An arginine on a loop of the target, a PF07892 family protein from Bacillota, met an aspartate, a valine and a leucine from two helices of a 91-residue minibinder. Nearby strands, loops and a helix of the target completed the site.

Target sequence: MKDIVCIVCPVGCRISVDEENDYKVIGNKCPKGSNYGKKELTFPTRTITSTVKIKNAIHNRLPVKTSSEIPKNMIFDIMRELNKIEVISPIKVGDVILENVLDTGANIVASRDM

Starting binder: SNDMVVNFVFYFLFLMFPEKADVDTALSALDYIEDKYEQFMKENGSGFSEEELLEVQLSIARKAYYKYFGKDLSSDEIELLMKNVRKAMNQ

The two are predicted to dock like this:
């Protein structure tokens, strides 16, 4: 059994996942907690929010996010890719900053105008 | 590098403390971190290990957090931030 916290909703259920019994979940308060528990131990994904360097703007950093969920184990690799990027104002929300980051199928998009 | 710390401070504020996720304040804090790190490097030059530079960056980030959010990071919050930054630097 492996104990984790479900992050699907604000309740934050503490759940136990049985890796040896088809990833069955105990302690979930809704069906989404059961699916979360199995996915978290097999192939967890996340949407990330981060920044890239921007020039000619009022701030040094532009907020960005992934357009879709990416594998959790790639978050740090994606942040390293973002550290290499510099953009120039003006930027509009939704602008694609980096397409298909690390072959995940997700884009990096601006989450604010600058 | 400083860019890695800046990205993790933003990520940390957004995911761990959503009530503190005023984007304009967070961006101002990141500006402070970047500017102070540039000043440190200009005044002090080279010769620091990666770990020494990380400690400088995190010291600056703590000061920025206090300046812009009016609170110190707790020991647990600092440890979580450091763990994630070091993991990212080692990959």
């Amino acid at each position: 059994m492996k104990d984790i916290v479900c992050i699907v909703c604000p309740v934050g259920c503490r759940i136990s996942v049985d890796e040896e019994n088809d990833y069955k979940v105990i302690g979930n308060k809704c069906p989404k907690g059961s699916n979360y528990g199995k996915k978290e131990l097999t192939f967890p994904t996340r949407t990330i929010t981060s920044t890239v360097k921007i020039k000619n703007a009022i701030h040094n950093r532009l907020p960005v996010k992934t357009s879709s969920e990416i594998p959790k184990n790639m978050i740090f690799d994606i942040m390293r890719e973002l550290n290499k990027i510099e953009v120039i104002s003006p930027i509009k929300v939704g602008d694609v900053i980096l397409e298909n980051v690390l072959d995940t199928g997700a884009n990096i998009v601006a989450s604010r105008d600058m | 590098s400083n860019d890695m710390v800046v990205n993790f401070v933003f990520y940390f504020l957004f995911l761990m403390f959503p009530e503190k996720a005023d984007v304009d304040t967070a961006l101002s804090a990141l500006d402070y971190i970047e500017d102070k790190y540039e000043q440190f490097m200009k005044e002090n030059g080279s010769g620091f290990s990666e770990e020494e530079l990380l400690e400088v960056q995190l010291s600056i980030a703590r000061k920025a957090y206090y300046k812009y959010f009016g609170k110190d990071l707790s020991s647990d919050e600092i440890e979580l931030l450091m763990k994630n930054v070091r993991k990212a630097m080692n990959q």

All structures and effects described here were predicted by a structural model, and none was verified by measurement. Each mutant carried one replacement in the binder and was compared with the baseline, the best design up to that point.

## Phe8Gln

Phe8, in binder helix 1, lay against Phe76 and Met79 of the target's helix. The calculation strongly favored glutamine, and this mutant became the baseline. Gln8 kept both partners, while binder Lys87 gained a backbone hydrogen bond with target Arg80. A slimmer, more flexible side chain may have let the binder settle better against this helix.

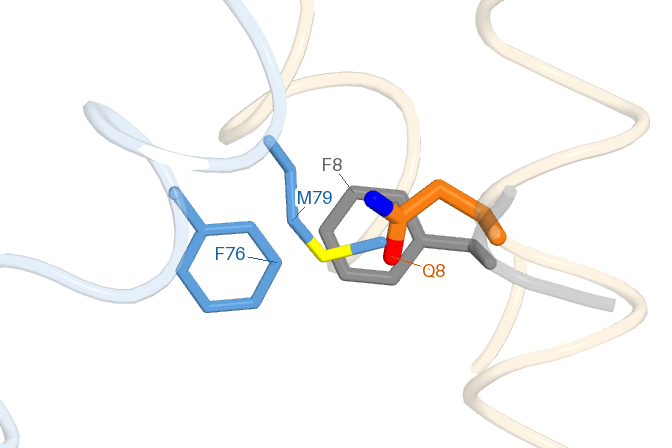
Phe8Gln, with the old side chain in gray, the new one in orange, and target Phe76 and Met79 in blue. In every panel, a dashed line is a polar contact in that particular model; the description keeps to bonds found in a majority of the models.

## Val6Asp

Val6 of helix 1 rested on Arg61, the target's loop arginine. Aspartate was heavily disfavored. It only grazed target Asn83, and the salt bridge from binder Asp3 to Arg61 disappeared. Despite its charge, the arginine probably needed a nonpolar neighbor here.

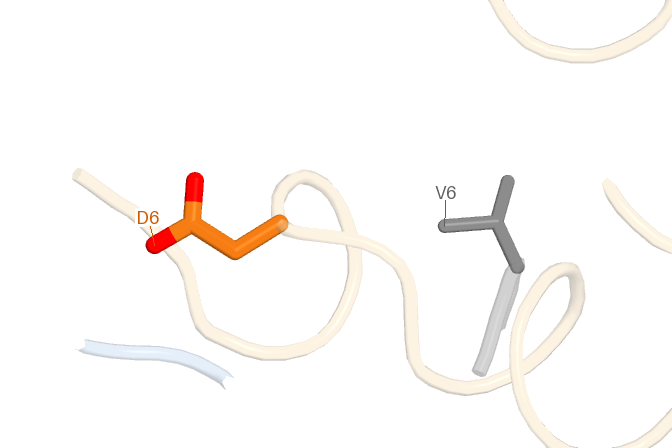
Val6Asp, with the old binder superimposed on the new pose.

## Leu30Ile

Leu30 leaned on target Arg61 from helix 2. The calculation disfavored isoleucine. Ile30 still reached the arginine, but binder Gln8 lost target Met79. Branching closer to the backbone may have disturbed the fit, although the local contacts offered no clear explanation.

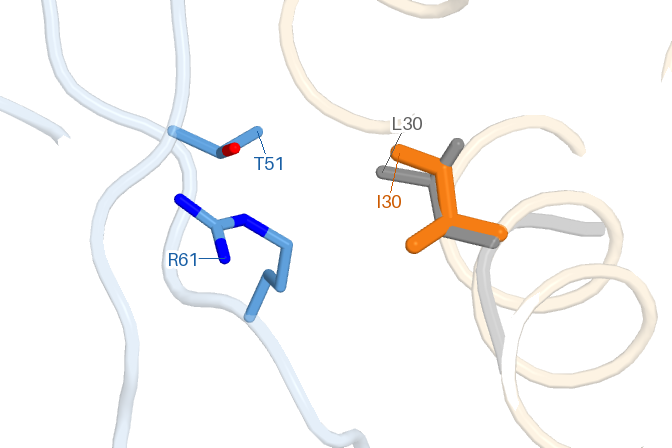
Leu30Ile beside target Thr51 and Arg61.

## Met4Ser

Met4, early in helix 1, touched target Arg80 and Asn83. Serine was neither favored nor disfavored, and the baseline stayed. Ser4 formed a hydrogen bond to Asn83, which perhaps offset the lost methionine packing.

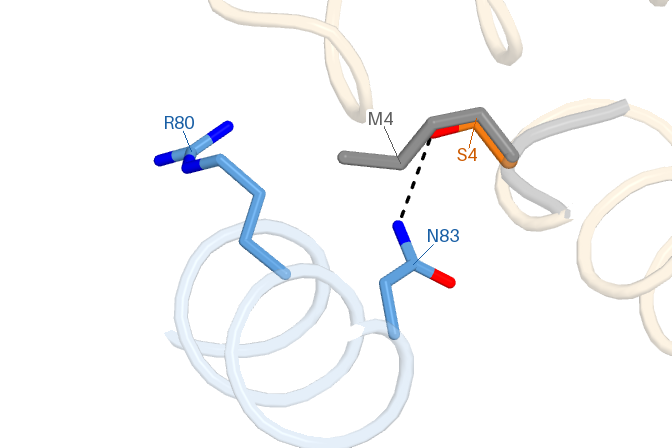
Met4Ser with target Arg80 and Asn83.

## Glu34Ala

Glu34 of helix 2 lay against target Asn60 and hydrogen-bonded to it. The calculation was indifferent to alanine, which was not adopted. Ala34 hardly reached Asn60, suggesting that the bond had contributed little, as is common where water competes for polar groups.

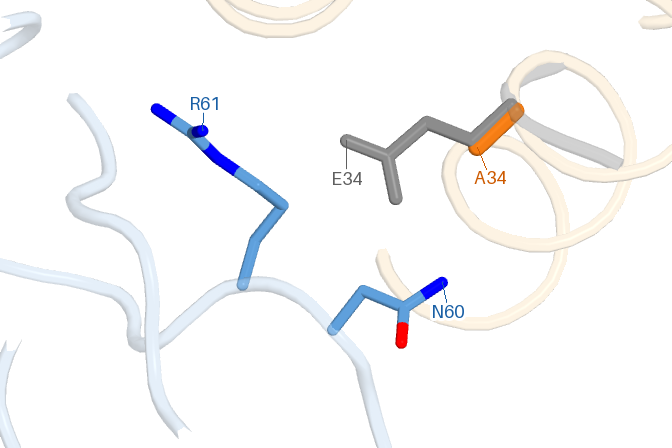
Glu34Ala near target Asn60 and Arg61.

## Phe10Gln

The ring of Phe10, in helix 1, covered the target strand at Thr49, Ser50 and Thr51. Glutamine was disfavored by a wide margin. Gln10 left the strand for target Arg61, which lost its contacts with binder Asp3 and Val6. A flexible amide apparently could not stand in for a broad nonpolar face.

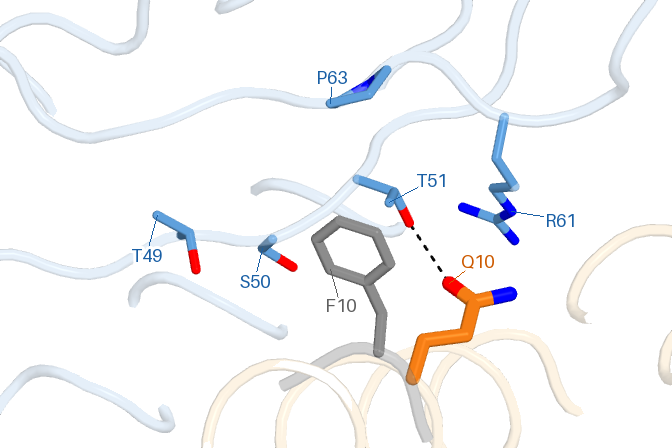
Phe10Gln among target Thr49, Ser50, Thr51, Arg61 and Pro63.

## Asn84Asp

Asn84, in helix 4, touched target Phe76. The calculation showed no real preference for aspartate, so asparagine remained. Asp84 kept the contact, probably because the two side chains have nearly the same shape.

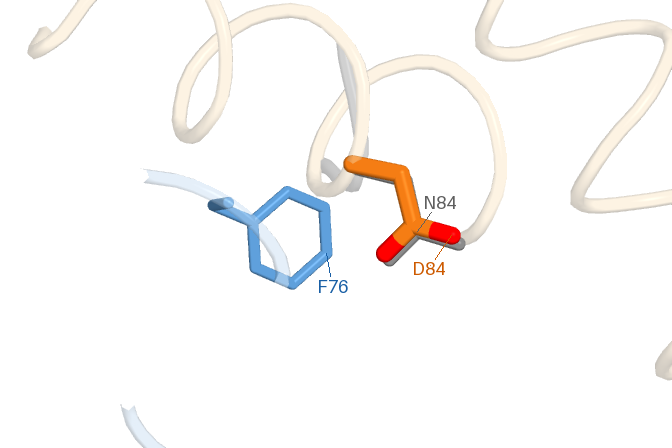
Asn84Asp next to target Phe76.

## Asp3Leu

Asp3, near the start of helix 1, made a salt bridge with target Arg61. The leucine mutant was disfavored. Leu3 found no lasting partner, and the binder shifted: its Asn7 lost hydrogen bonds to target Thr51, while its Gln8 bonded to the target backbone at Thr51 and Met79. The charge pair likely helped hold helix 1 in register.

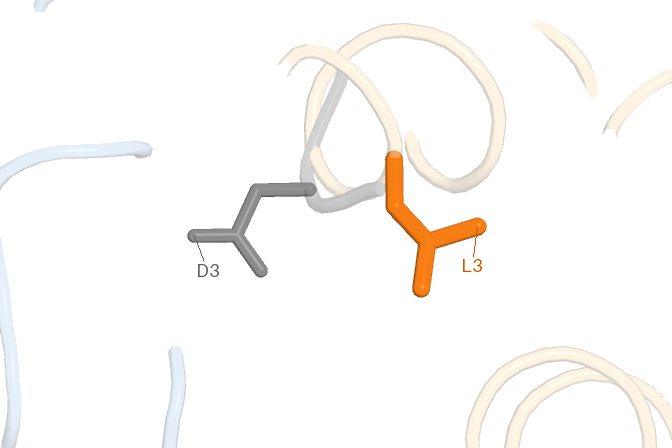
Asp3Leu, with the old binder overlaid on the new pose.

## Tyr11Ile

Tyr11 of helix 1 nestled against target Ile75 and Met79. Isoleucine was disfavored by the calculation. Ile11 retained only Met79, and binder Gln8 came away from target Phe76 and Met79. The shorter, branched side chain seemed unable to span this hydrophobic patch.

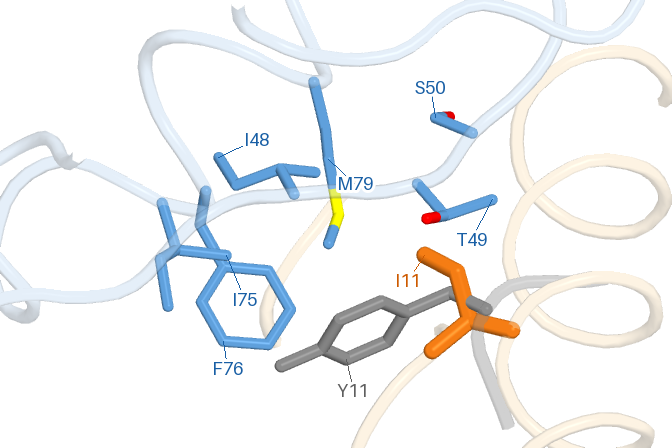
Tyr11Ile with target Ile48, Thr49, Ser50, Ile75, Phe76 and Met79.

## Phe10His

This replacement put a smaller, polar ring where Phe10 met target Thr49, Ser50 and Thr51. The calculation strongly disfavored it. His10 held no stable contact with the target, and binder Leu30 lost target Arg61. Aromaticity alone appeared insufficient; as with glutamine, polarity was a likely liability.

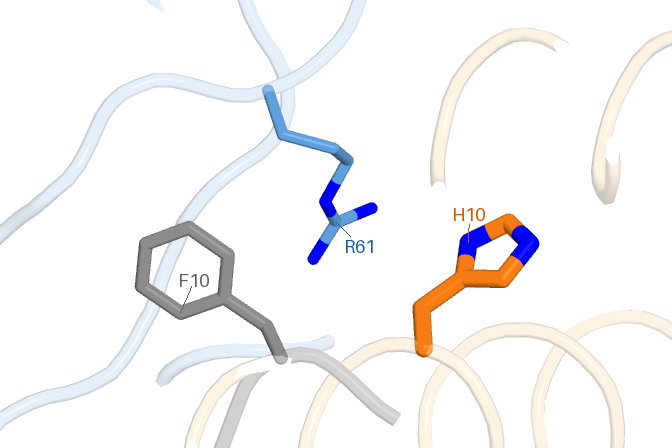
Phe10His and target Arg61, with the old binder superimposed on the new pose.

## Asp24Gln

Asp24, in helix 2, formed a salt bridge with target Arg112. Glutamine was sharply disfavored. The model could not place this mutant reliably, so its contacts could not be read. Loss of the negative charge opposite the arginine was a plausible cause.

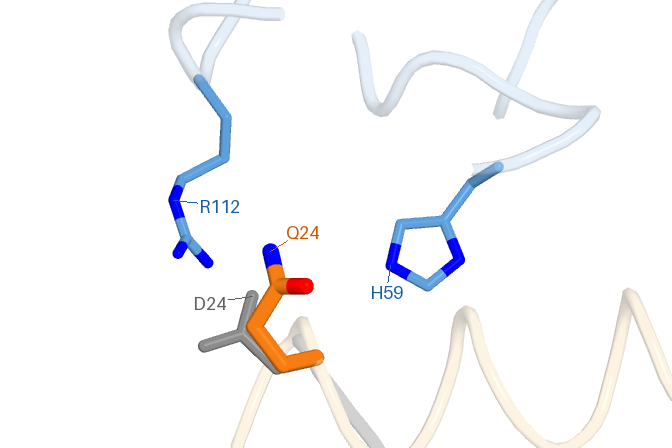
Asp24Gln, overlaid on the earlier design's pose, with target His59 and Arg112.

## Val23Thr

Val23 of helix 2 sat against target Pro63 and Arg112. The calculation disfavored threonine. Thr23 lost the proline and only brushed the arginine, although binder Leu27 picked up target Arg112 and Met114. Threonine resembles valine in shape, so the cost probably came from putting a hydroxyl into a nonpolar contact.

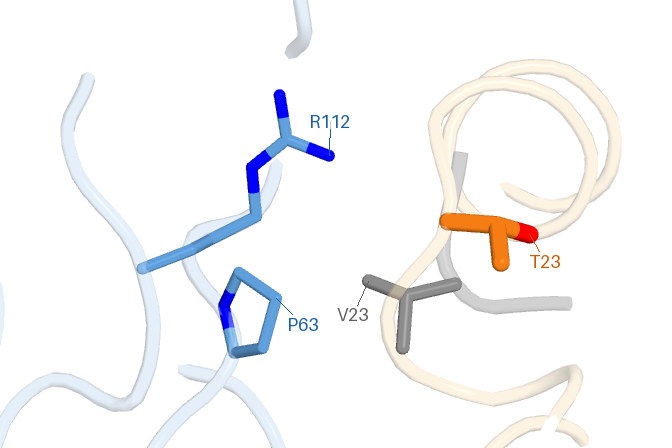
Val23Thr beside target Pro63 and Arg112.

## Phe10Leu

Here an aliphatic side chain replaced the Phe10 ring over target Thr49, Ser50 and Thr51. Leucine was disfavored, though less severely than glutamine or histidine. Leu10 stayed on Thr49 and Ser50 but missed Thr51. Together, these mutants suggested that hydrophobicity kept the position on the strand and that the phenyl ring supplied fuller coverage.

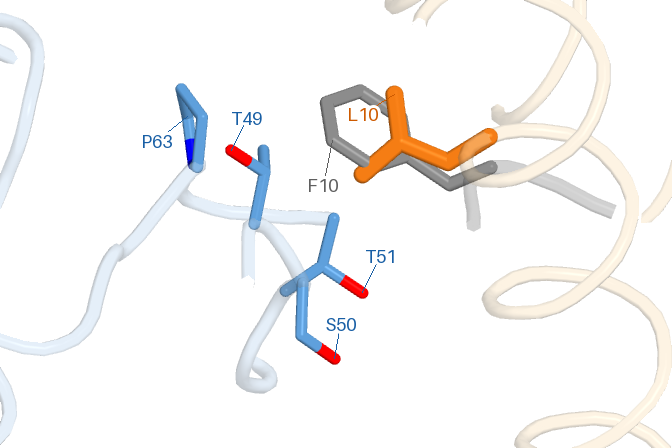
Phe10Leu with target Thr49, Ser50, Thr51 and Pro63.

## Met4Glu

An acidic side chain took the place of Met4, which lay along target Arg80 and Asn83. The calculation rated the mutant about level with the baseline, and methionine was kept. Glu4 made no salt bridge with Arg80 and scarcely met Asn83. As with serine, the methionine's packing appeared dispensable.

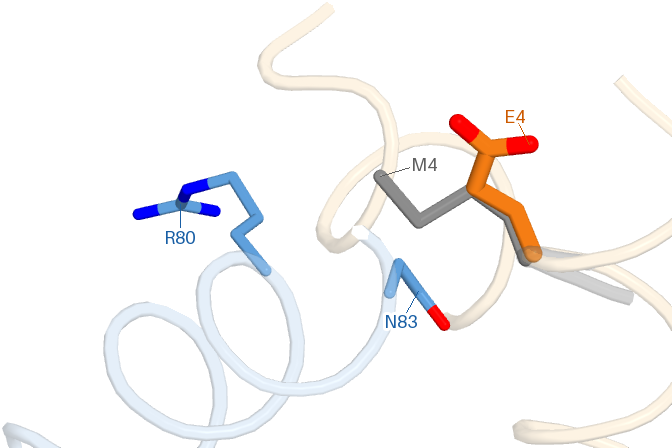
Met4Glu near target Arg80 and Asn83.

## Ala88Ser

Ala88, in helix 4, made only glancing contact with target Phe76 and Arg80. Serine was neutral in the calculation and was not carried forward. Its contacts were just as faint, so the added hydroxyl presumably had little to gain or disturb.

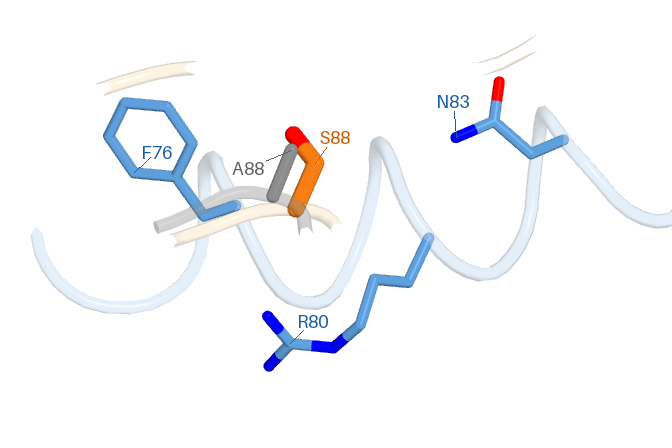
Ala88Ser with target Phe76, Arg80 and Asn83.

## Leu27Phe

Leu27 of helix 2 fitted among target His59, Arg61 and Pro63. The calculation heavily disfavored phenylalanine and gave no trustworthy arrangement of the complex. The larger, rigid ring may have overfilled the space, but there were no reliable contacts to confirm this.

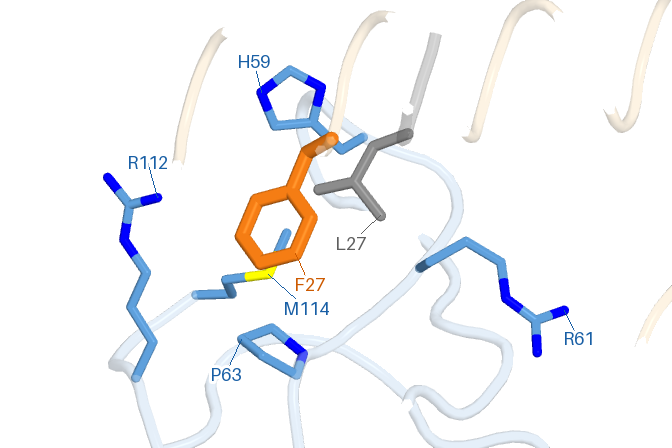
Leu27Phe amid target His59, Arg61, Pro63, Arg112 and Met114.

## Ser28Phe

Ser28, also in helix 2, just skimmed target His59. The phenylalanine mutant was strongly disfavored. Phe28 packed against the histidine and no contacts were lost elsewhere, so the contacts left the result unexplained.

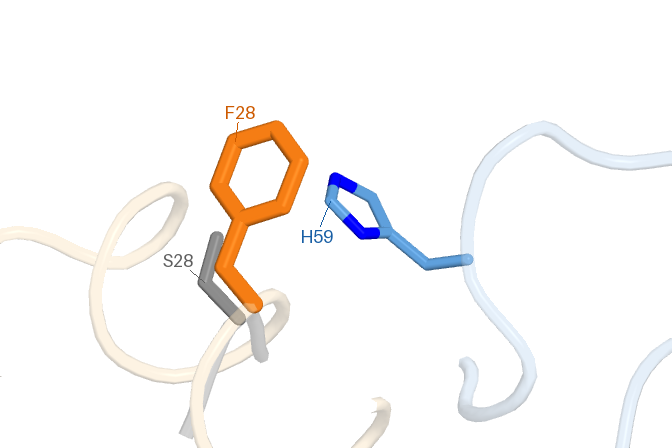
Ser28Phe next to target His59.

## Lys71Asp

Lys71, in helix 3, had no persistent contact with the target. Reversing its charge was favored by the calculation, and Phe8Gln + Lys71Asp became the baseline. Asp71 had no steady target partner either, but binder Met4 traded target Asn83 for Phe76 and Met79, and binder Asp3 reached Asn83. Any benefit was probably indirect, perhaps through helix packing or a more negative binder facing an arginine-rich site.

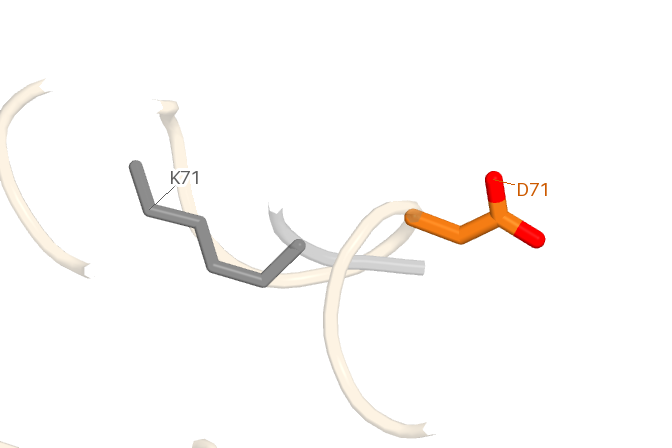
Lys71Asp, with the old binder aligned onto the new pose.

## Tyr11Trp

In the new baseline, Tyr11 touched target Ile48, Ile75 and Met79. Tryptophan was greatly disfavored. Trp11 left that patch and merely grazed target Thr49, while binder Met4 and Asn7 both lost Met79. With isoleucine apparently too short and tryptophan too bulky, the patch seemed suited to the size and shape of tyrosine.

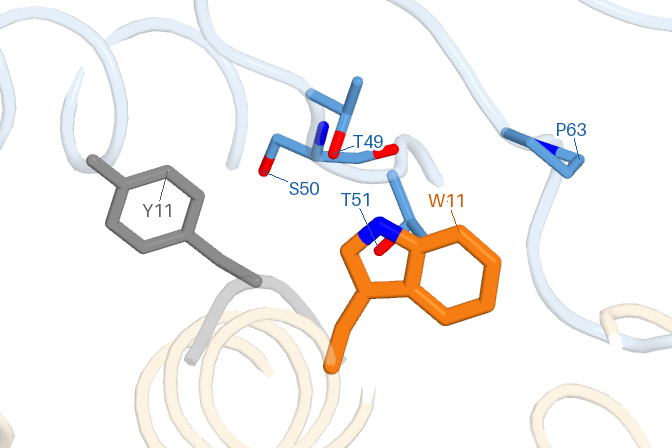
Tyr11Trp and target Thr49, Ser50, Thr51 and Pro63, with the old binder overlaid on the new pose.

## The resulting design

The best design was Phe8Gln + Lys71Asp, which the calculation strongly favored over the start and whose interface was predicted with confidence.

Final binder: SNDMVVNQVFYFLFLMFPEKADVDTALSALDYIEDKYEQFMKENGSGFSEEELLEVQLSIARKAYYKYFGDDLSSDEIELLMKNVRKAMNQ

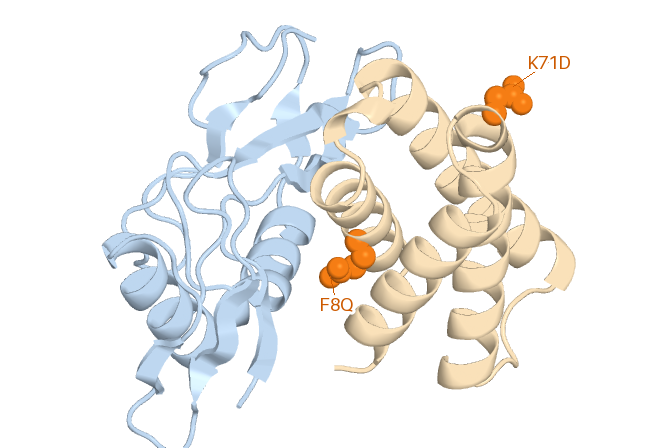
The whole final complex, with the target in pale blue, the binder in pale orange and the Phe8Gln + Lys71Asp side chains as orange spheres.

## What the predictions favored

Binder helices 1 and 2 carried the modelled interface. On helix 1, the predictions favored phenylalanine at position 10 over the target's Thr49 to Thr51 strand, tyrosine at 11 against target Ile48, Ile75 and Met79, and glutamine rather than phenylalanine at 8. Binder Asn7 hydrogen-bonded to target Ser50, Thr51 and Asn83, as binder Asp31 did to target His59 and Asn60, but neither was ever replaced, so their importance remained untested.

Around target Arg61 and Arg112, the favored pattern paired an acid with nonpolar packing. The binder's Asp3, Val6, Leu27 and Leu30 served the first arginine, and its Asp24 and Val23 the second. Away from the interface, aspartate was preferred to lysine at binder position 71, while positions 4, 34, 84 and 88 tolerated the replacements tried.

The predictions argued against removing the binder's charges at 3 and 24, placing polar groups at 6, 10 or 23, adding bulk at 11, 27 or 28, exchanging the rings at 10 and 11 for aliphatic side chains, and using isoleucine at 30.